# Mutating a minibinder against PxpB

A phenylalanine sits in a loop of PxpB, a 5-oxoprolinase subunit from Actinomycetota, flanked by glycine, alanine and proline. Its ring offers a binder a broad nonpolar surface, in a site that also holds other aromatics and positively charged arginines.

The target sequence: MLLRRCGTDALLVEVDSIHEVAAVRAALAGIPEIDELVPAARTVLVVGGLTEARRALENIDLTAEHPSSTREVVIPTHYDGPDLQLVADTARITPERVIELHTGATYEVAFCGFAPGFGYLTGLPEELQQPRLDEPRTKVPAGSVGIAGEFTAAYPRATPGGWRLIGRTEITLFDPRADPPTLLAPGDTVRFEVAG

The starting minibinder, 79 residues long: MEELLKEAVEISKKAFPDDKELARQFLESAVDGMNKGPDVPPGFNKFAKSVKIQVDYVKLMDVLMEIPDYNKALEKFDQ

Every structure and every effect on binding described here comes from computation, not experiment.

At the start, the binder's loop residue Pro38 nestles among target Phe114, Phe118, Tyr120, Tyr155 and Trp163. The binder's third helix runs along target Pro116, Phe174 and Arg157. Each mutant is built on and compared with the reference, the best design so far.

## Glutamine 54 to valine, tyrosine 57 to asparagine

Does this mutant retain, exceed or fall short of the starting design's predicted binding? It falls far short. Both original residues lie against target Pro116, and Gln54 also reaches target Phe174. The shorter replacements may cover that patch poorly, though the mutant cannot be placed with confidence.

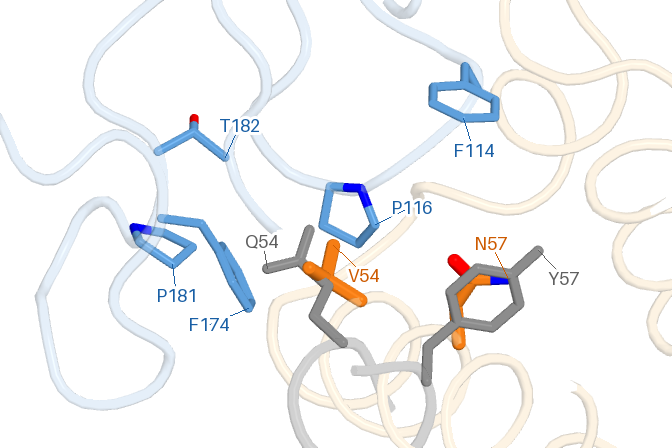
Glutamine 54 to valine and tyrosine 57 to asparagine near Pro116 and Phe174, with old side chains gray, new ones orange and target residues blue. Each close-up shows one of several predicted models, with close polar atoms joined by dashes; the text follows the consensus of the predictions, so the two can differ.

## Glycine 33 to isoleucine, proline 38 to leucine, aspartate 39 to serine, proline 41 to leucine

Do these mutations favor or disfavor binding? They strongly disfavor predicted binding, leaving no reliable pose. They replace Pro38 in the aromatic cluster, Asp39, which hydrogen-bonds to target Trp163, and Pro41, which rests on target Phe111 and Tyr120. Losing two rigid prolines may also loosen the loop.

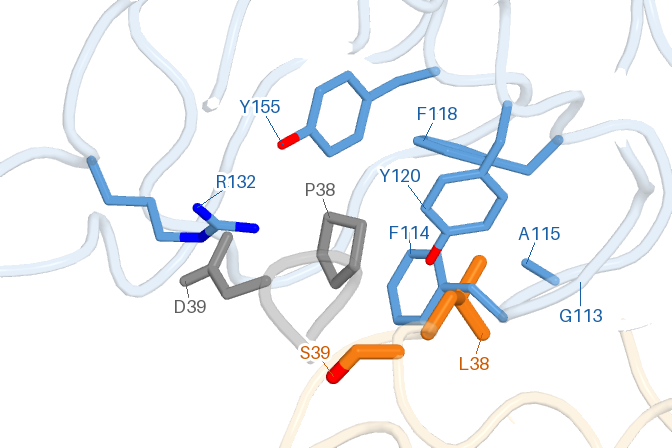
Proline 38 to leucine and aspartate 39 to serine, overlaid on the earlier pose, near target Phe114, Tyr120 and Arg132.

## Glutamine 54 to methionine, valine 58 to glutamine

Does binding go down after these mutations? No, it is predicted to go up, and this mutant becomes the reference. Met54 keeps the contacts with target Pro116 and Phe174, which plausibly suit its nonpolar side chain better. Gln58 keeps target Arg157 and Phe174 but loses Pro116. Elsewhere, binder Phe44 settles onto target Gly113, Phe114 and Ala115. Neither mutation can take the credit alone.

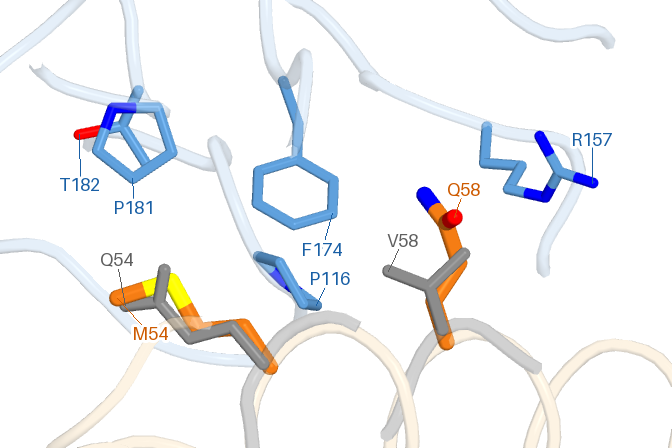
Glutamine 54 to methionine and valine 58 to glutamine near target Pro116, Arg157 and Phe174.

## Phenylalanine 44 to leucine, aspartate 62 to histidine

Does this pair improve affinity? No, predicted affinity drops sharply, and the pose is uncertain. Leucine lacks the flat ring that Phe44 lays along target Gly113 to Pro116. Histidine lacks the negative charge behind Asp62's salt bridge to target Arg157. Either loss could matter.

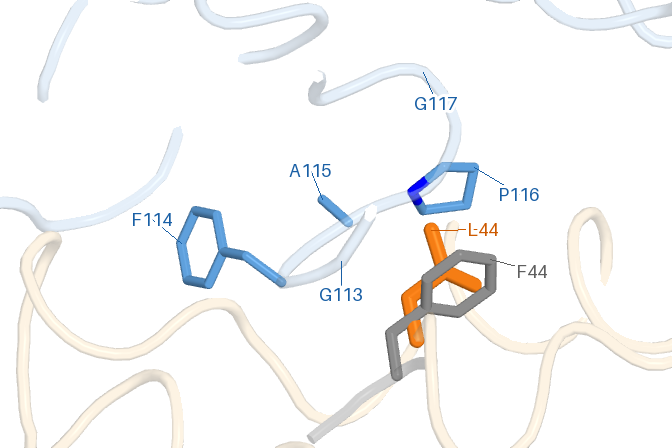
Phenylalanine 44 to leucine, overlaid on the earlier pose, beside target Gly113 to Gly117.

## Methionine 34 to valine, glycine 37 to isoleucine, glutamine 58 to aspartate, methionine 65 to glutamine

How do these mutations alter the interaction? The modelled interaction is greatly diminished. Both methionines touch target Pro160 in the reference, and Gly37 grazes it. Packing around that proline may suffer, but there is no dependable pose to show it.

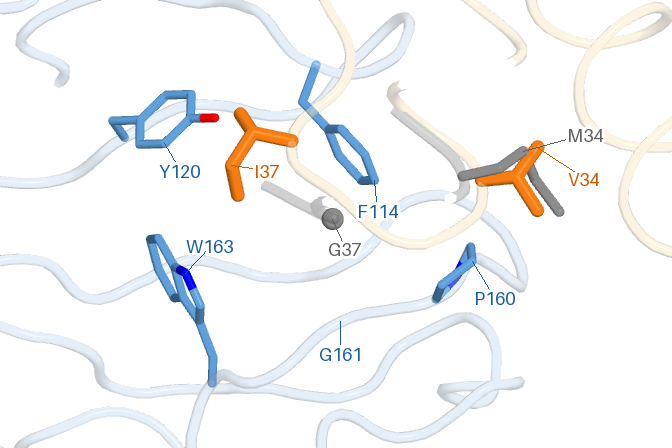
Glycine 37 to isoleucine and methionine 34 to valine, overlaid on the earlier pose, near target Phe114 and Pro160.

## Proline 38 to leucine, phenylalanine 44 to methionine, asparagine 45 to leucine, tyrosine 57 to isoleucine

Does this mutant match the reference? Its predicted binding falls far short, with no trustworthy placement. It gives up the rings of Pro38 and Phe44, and leucine's side chain cannot reproduce Asn45's hydrogen bond to the backbone of target Cys112. Being nonpolar is apparently not enough here.

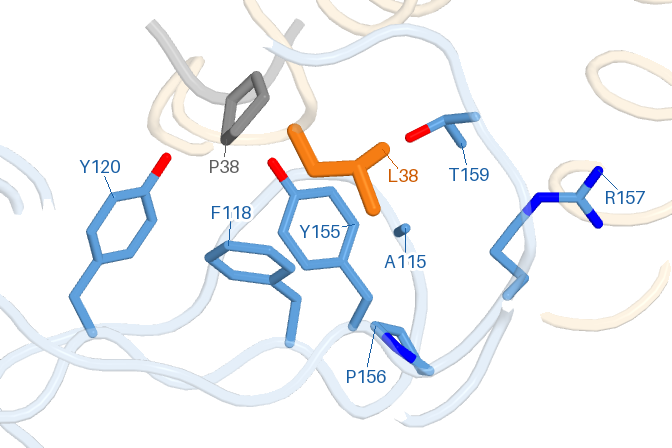
Proline 38 to leucine near target Phe118, Tyr120 and Tyr155.

## Glycine 33 to asparagine, glycine 37 to isoleucine

Does replacing these glycines favor binding? It heavily disfavors computed binding, and no clear pose emerges. Both only brush target Phe114, with Gly37 also near target Pro160 and Gly161. Their value may lie in leaving room, or in allowing backbone angles that other residues resist.

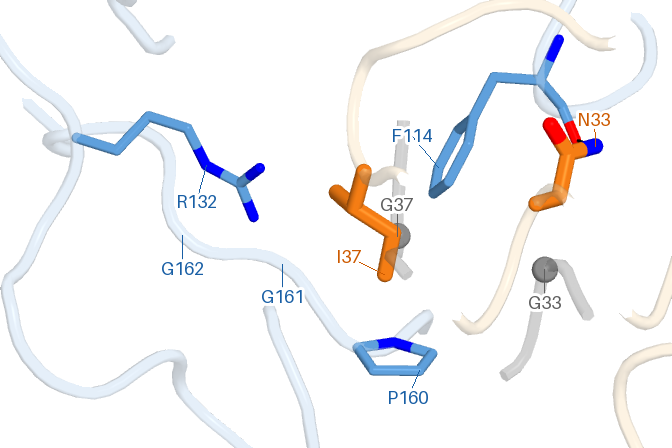
Glycine 37 to isoleucine and glycine 33 to asparagine near target Phe114, Pro160 and Gly161.

## Phenylalanine 44 to aspartate, tyrosine 57 to histidine

Does binding go down with this pair? Yes, predicted binding goes far down. His57 leans on target Pro116, but Asp44 abandons the target's Phe114 loop and merely skims Ala40. Binder Asn45 also loses its hydrogen bond to target Cys112. A small charged group seems a poor substitute for the ring.

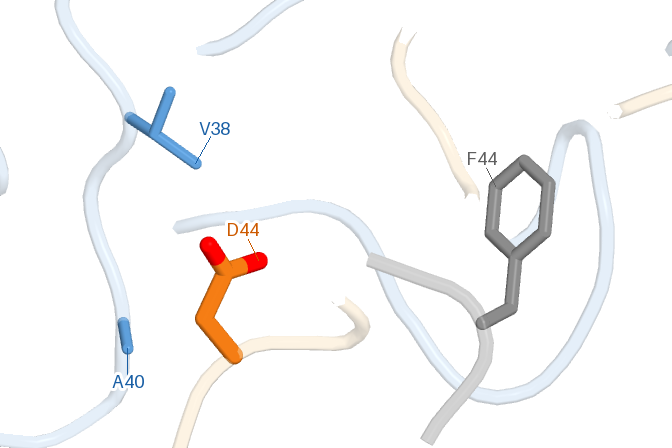
Phenylalanine 44 to aspartate near target Val38 and Ala40, with the old binder overlaid on the new pose.

## Glycine 37 to phenylalanine, lysine 49 to glutamine, methionine 54 to isoleucine, methionine 61 to tyrosine

Does this set improve affinity? No, expected affinity drops steeply. Gln49 cannot keep lysine's salt bridge to target Glu36, branched Ile54 replaces a flexible chain on target Pro116 and Phe174, and rings arrive at two lightly touching positions. With the pose unresolved, the cause stays open.

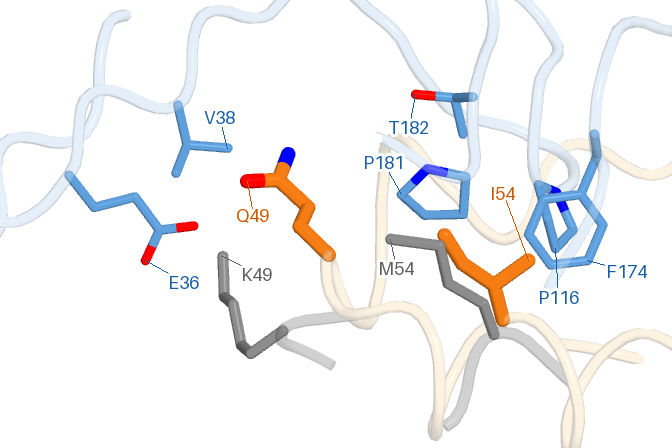
Methionine 54 to isoleucine and lysine 49 to glutamine, overlaid on the earlier pose, near target Glu36, Pro116 and Phe174.

## Glycine 37 to phenylalanine, glutamine 58 to glutamate

What does this pair do to the interaction? The predicted interaction is much diminished, with no convincing pose. Glutamate could in principle complement target Arg157, which Gln58 touches, so suspicion falls more on a bulky ring crowding target Phe114 and Pro160.

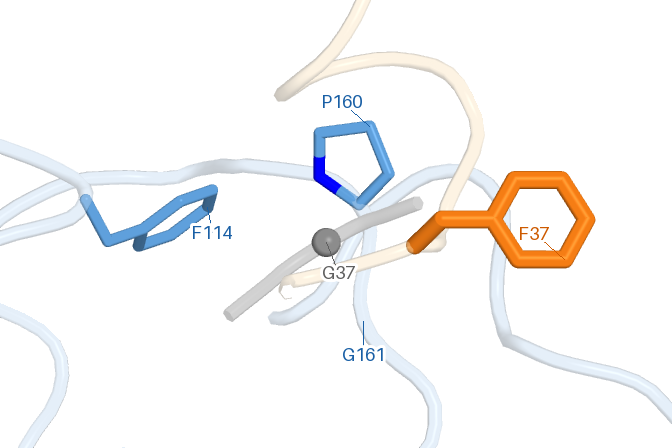
Glycine 37 to phenylalanine, overlaid on the earlier pose, near target Phe114, Pro160 and Gly161.

## Valine 55 to isoleucine, methionine 65 to glutamine

Does this mutant exceed the reference or fall short? Its computed binding falls far short. Gln65 hydrogen-bonds to target Arg157 and the Ala158 backbone, but loses methionine's packing on target Lys139, Thr159 and Pro160. Ile55 keeps target Pro176 and loses Phe174. The new hydrogen bonds apparently do not repay the lost packing.

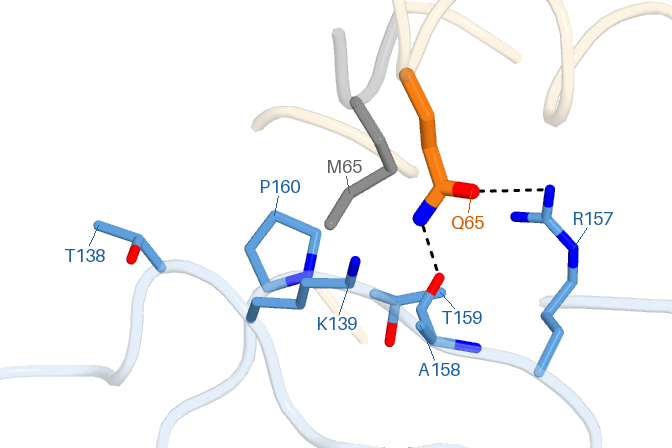
Methionine 65 to glutamine near target Lys139, Arg157, Ala158 and Pro160.

## Phenylalanine 44 to tyrosine, glutamine 58 to aspartate

Does this pair favor or disfavor binding? It favors predicted binding and is carried into the new reference. Tyr44 preserves the ring's contacts along target Gly113 to Pro116. Asp58 forms a salt bridge with target Arg157 while still touching Phe174, and binder Met61 gains packing on target Phe114, Ala115 and Arg157. Together these seem to outweigh the loss of binder Lys49's salt bridge to target Glu36.

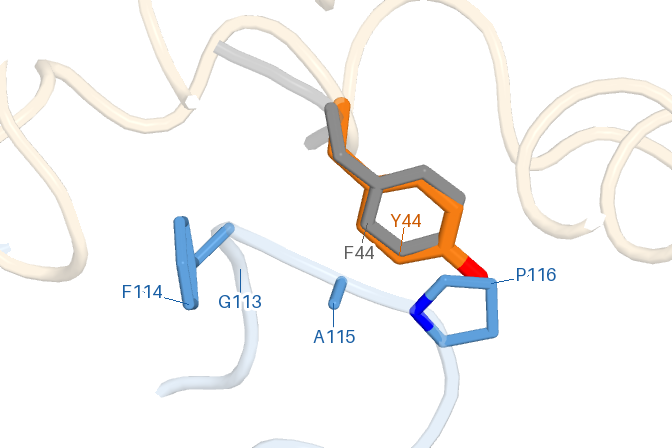
Phenylalanine 44 to tyrosine beside target Gly113, Phe114, Ala115 and Pro116.

## Leucine 22 to lysine, proline 42 to aspartate, lysine 49 to glutamine, aspartate 58 to valine

Does binding fall after these mutations? No, it is predicted to rise, making this the reference. Where Pro42 touched target Ala40, Asp42 hydrogen-bonds to the backbone of Ala41. Binder Pro41 gains packing on target Ala41 and Phe111, plus a backbone-to-backbone hydrogen bond with Phe114, although binder Asn45 loses its bond to target Cys112.

Val58, the starting residue, trades the salt bridge for packing on target Pro116 and Arg157. Lys22 makes no steady contact and Gln49 hardly any, so a better-seated loop is a plausible, unproven explanation.

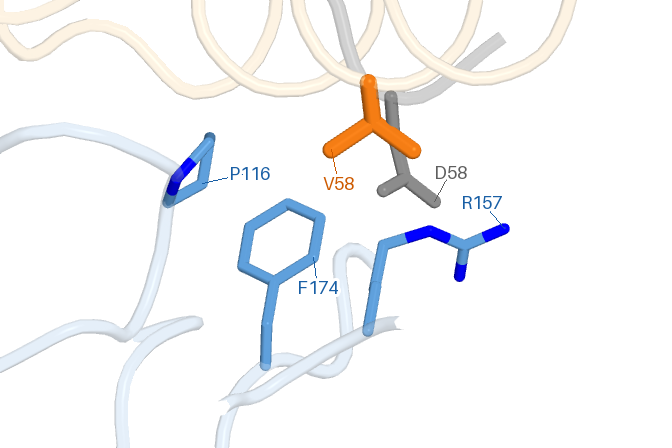
Aspartate 58 to valine near target Pro116, Arg157 and Phe174.

## Proline 41 to isoleucine, aspartate 62 to isoleucine

Do these isoleucines improve affinity? No, modelled affinity drops a long way, and the binder's placement becomes unreliable. One replaces the proline fitted against target Ala41, Phe111 and Tyr120. The other removes the charge paired with target Arg157. Both loop shape and charge may count.

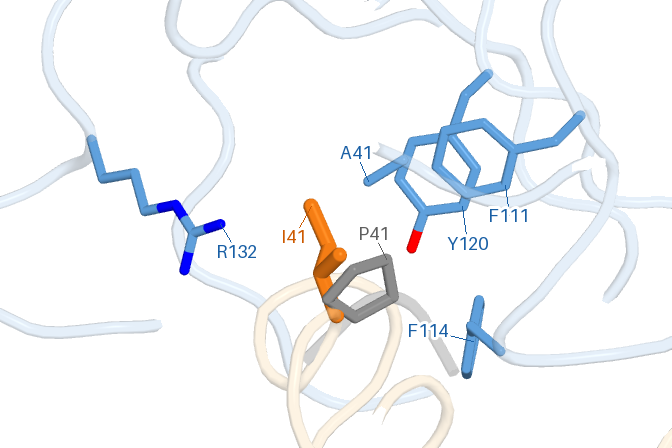
Proline 41 to isoleucine near target Ala41, Phe111, Phe114 and Tyr120.

## Glycine 37 to alanine, tyrosine 44 to valine

How does the interaction respond? It is greatly diminished in the prediction. Ala37 gains packing on target Phe114 and Pro160, but Val44 has no lasting target contact, and binder Asp42 loses its hydrogen bond to target Ala41. The missing ring looks the likelier cause.

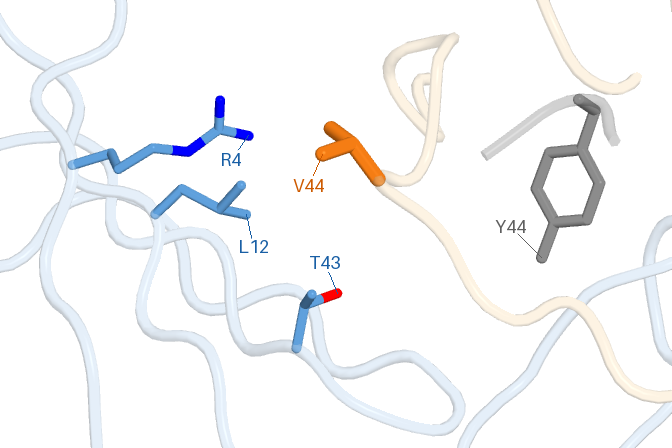
Tyrosine 44 to valine near target Arg4, Leu12 and Thr43, with the old binder overlaid on the new pose.

## Glycine 37 to leucine, valine 58 to phenylalanine

Does this mutant retain the reference's binding? It is predicted to fall far short. Val58 fits among target Pro116, Arg157 and Phe174, while Gly37 skims target Phe114 and Pro160. Extra bulk could crowd either spot, though the pose is too uncertain to tell.

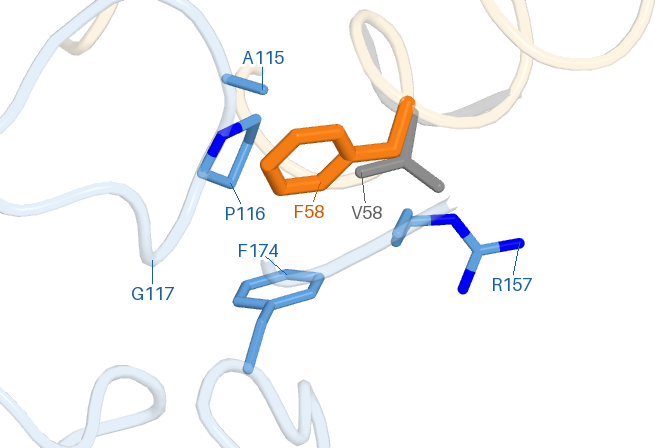
Valine 58 to phenylalanine, overlaid on the earlier pose, near target Pro116, Arg157 and Phe174.

## Tyrosine 44 to methionine, methionine 54 to phenylalanine

Is this exchange favorable for binding? It strongly disfavors predicted binding. Met44 still reaches target Ala115 and Pro116 but not Gly113 or Phe114. Phe54 keeps target Pro116 and Phe174 but loses Thr182. A flexible chain at 44 seems unable to cover the loop as a ring does.

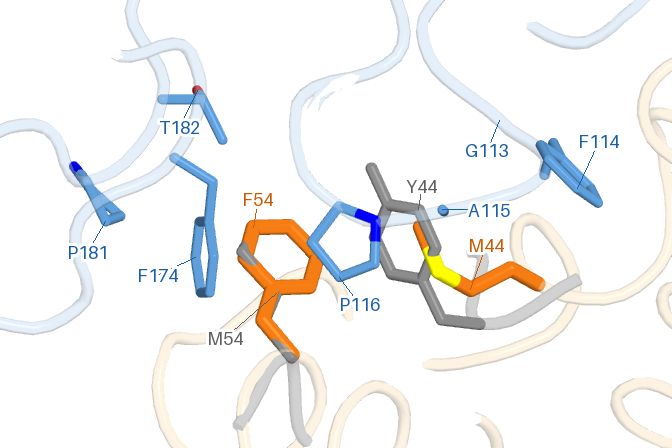
Tyrosine 44 to methionine and methionine 54 to phenylalanine near target Phe114, Pro116 and Phe174.

## Glycine 37 to tyrosine, valine 40 to aspartate, asparagine 45 to aspartate, valine 51 to proline

Does binding go down with this set? Yes, computed binding goes far down. Tyr37 finds packing on target Phe114, Pro136, Pro160 and Gly161, but Asp40 and Asp45 make little or no contact. Binder Pro41 and Asp42 lose their hydrogen bonds to the target backbone, suggesting a displaced loop. Pro51 also gives up valine's hold on target Pro176 and Pro181.

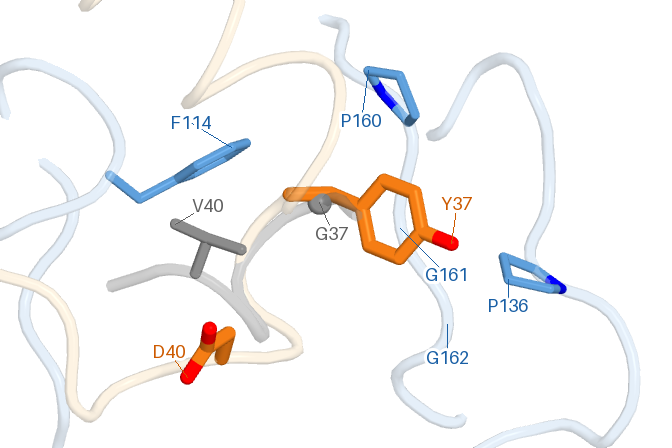
Glycine 37 to tyrosine and valine 40 to aspartate near target Phe114, Pro136 and Pro160.

## What this target wants from a binder

The best design is the mutant that introduces Asp42, and its predicted binding is far better than the starting design's. It carries leucine 22 to lysine, proline 42 to aspartate, phenylalanine 44 to tyrosine, lysine 49 to glutamine and glutamine 54 to methionine.

Its sequence: MEELLKEAVEISKKAFPDDKEKARQFLESAVDGMNKGPDVPDGYNKFAQSVKIMVDYVKLMDVLMEIPDYNKALEKFDQ

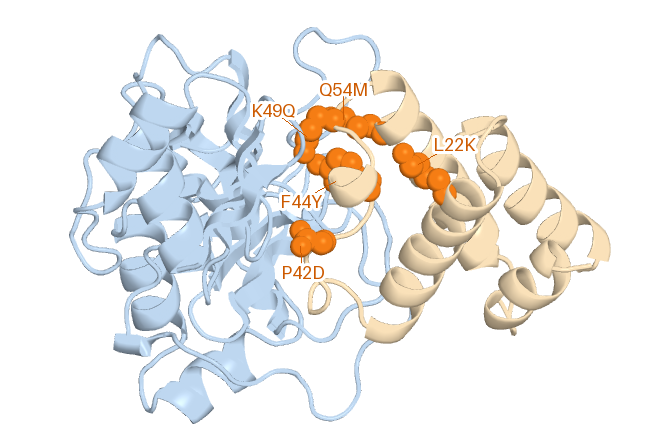
The final complex, with the target pale blue, the binder pale orange and side chains that differ from the start as orange spheres.

Every mutant combines mutations, so preferences at single positions are inferences. In the binder's loop, the predictions favor prolines at 38 and 41 against the target's aromatics, and a tyrosine or phenylalanine ring at 44 along target Gly113 to Pro116. Polar contacts complete the fit, with Asp39 meeting target Arg132 and Trp163, and Asp42 the backbone of target Ala41.

On the binder's helices, they favor nonpolar side chains: methionine at 54 over target Pro116 and Phe174, valines at 51 and 55 by target Pro176, methionine at 61 on target Phe114, and methionines at 34 and 65 around target Pro160. Asp62 supplies a negative charge for target Arg157. Position 58 is more tolerant, with valine, glutamine and aspartate each appearing in an improved design.

The predictions argue against removing the ring at 44, the prolines at 38 and 41, or the charge at 62. They also favor leaving binder Gly37 alone: it scarcely touches the target, yet every mutant that gives it a side chain fares far worse.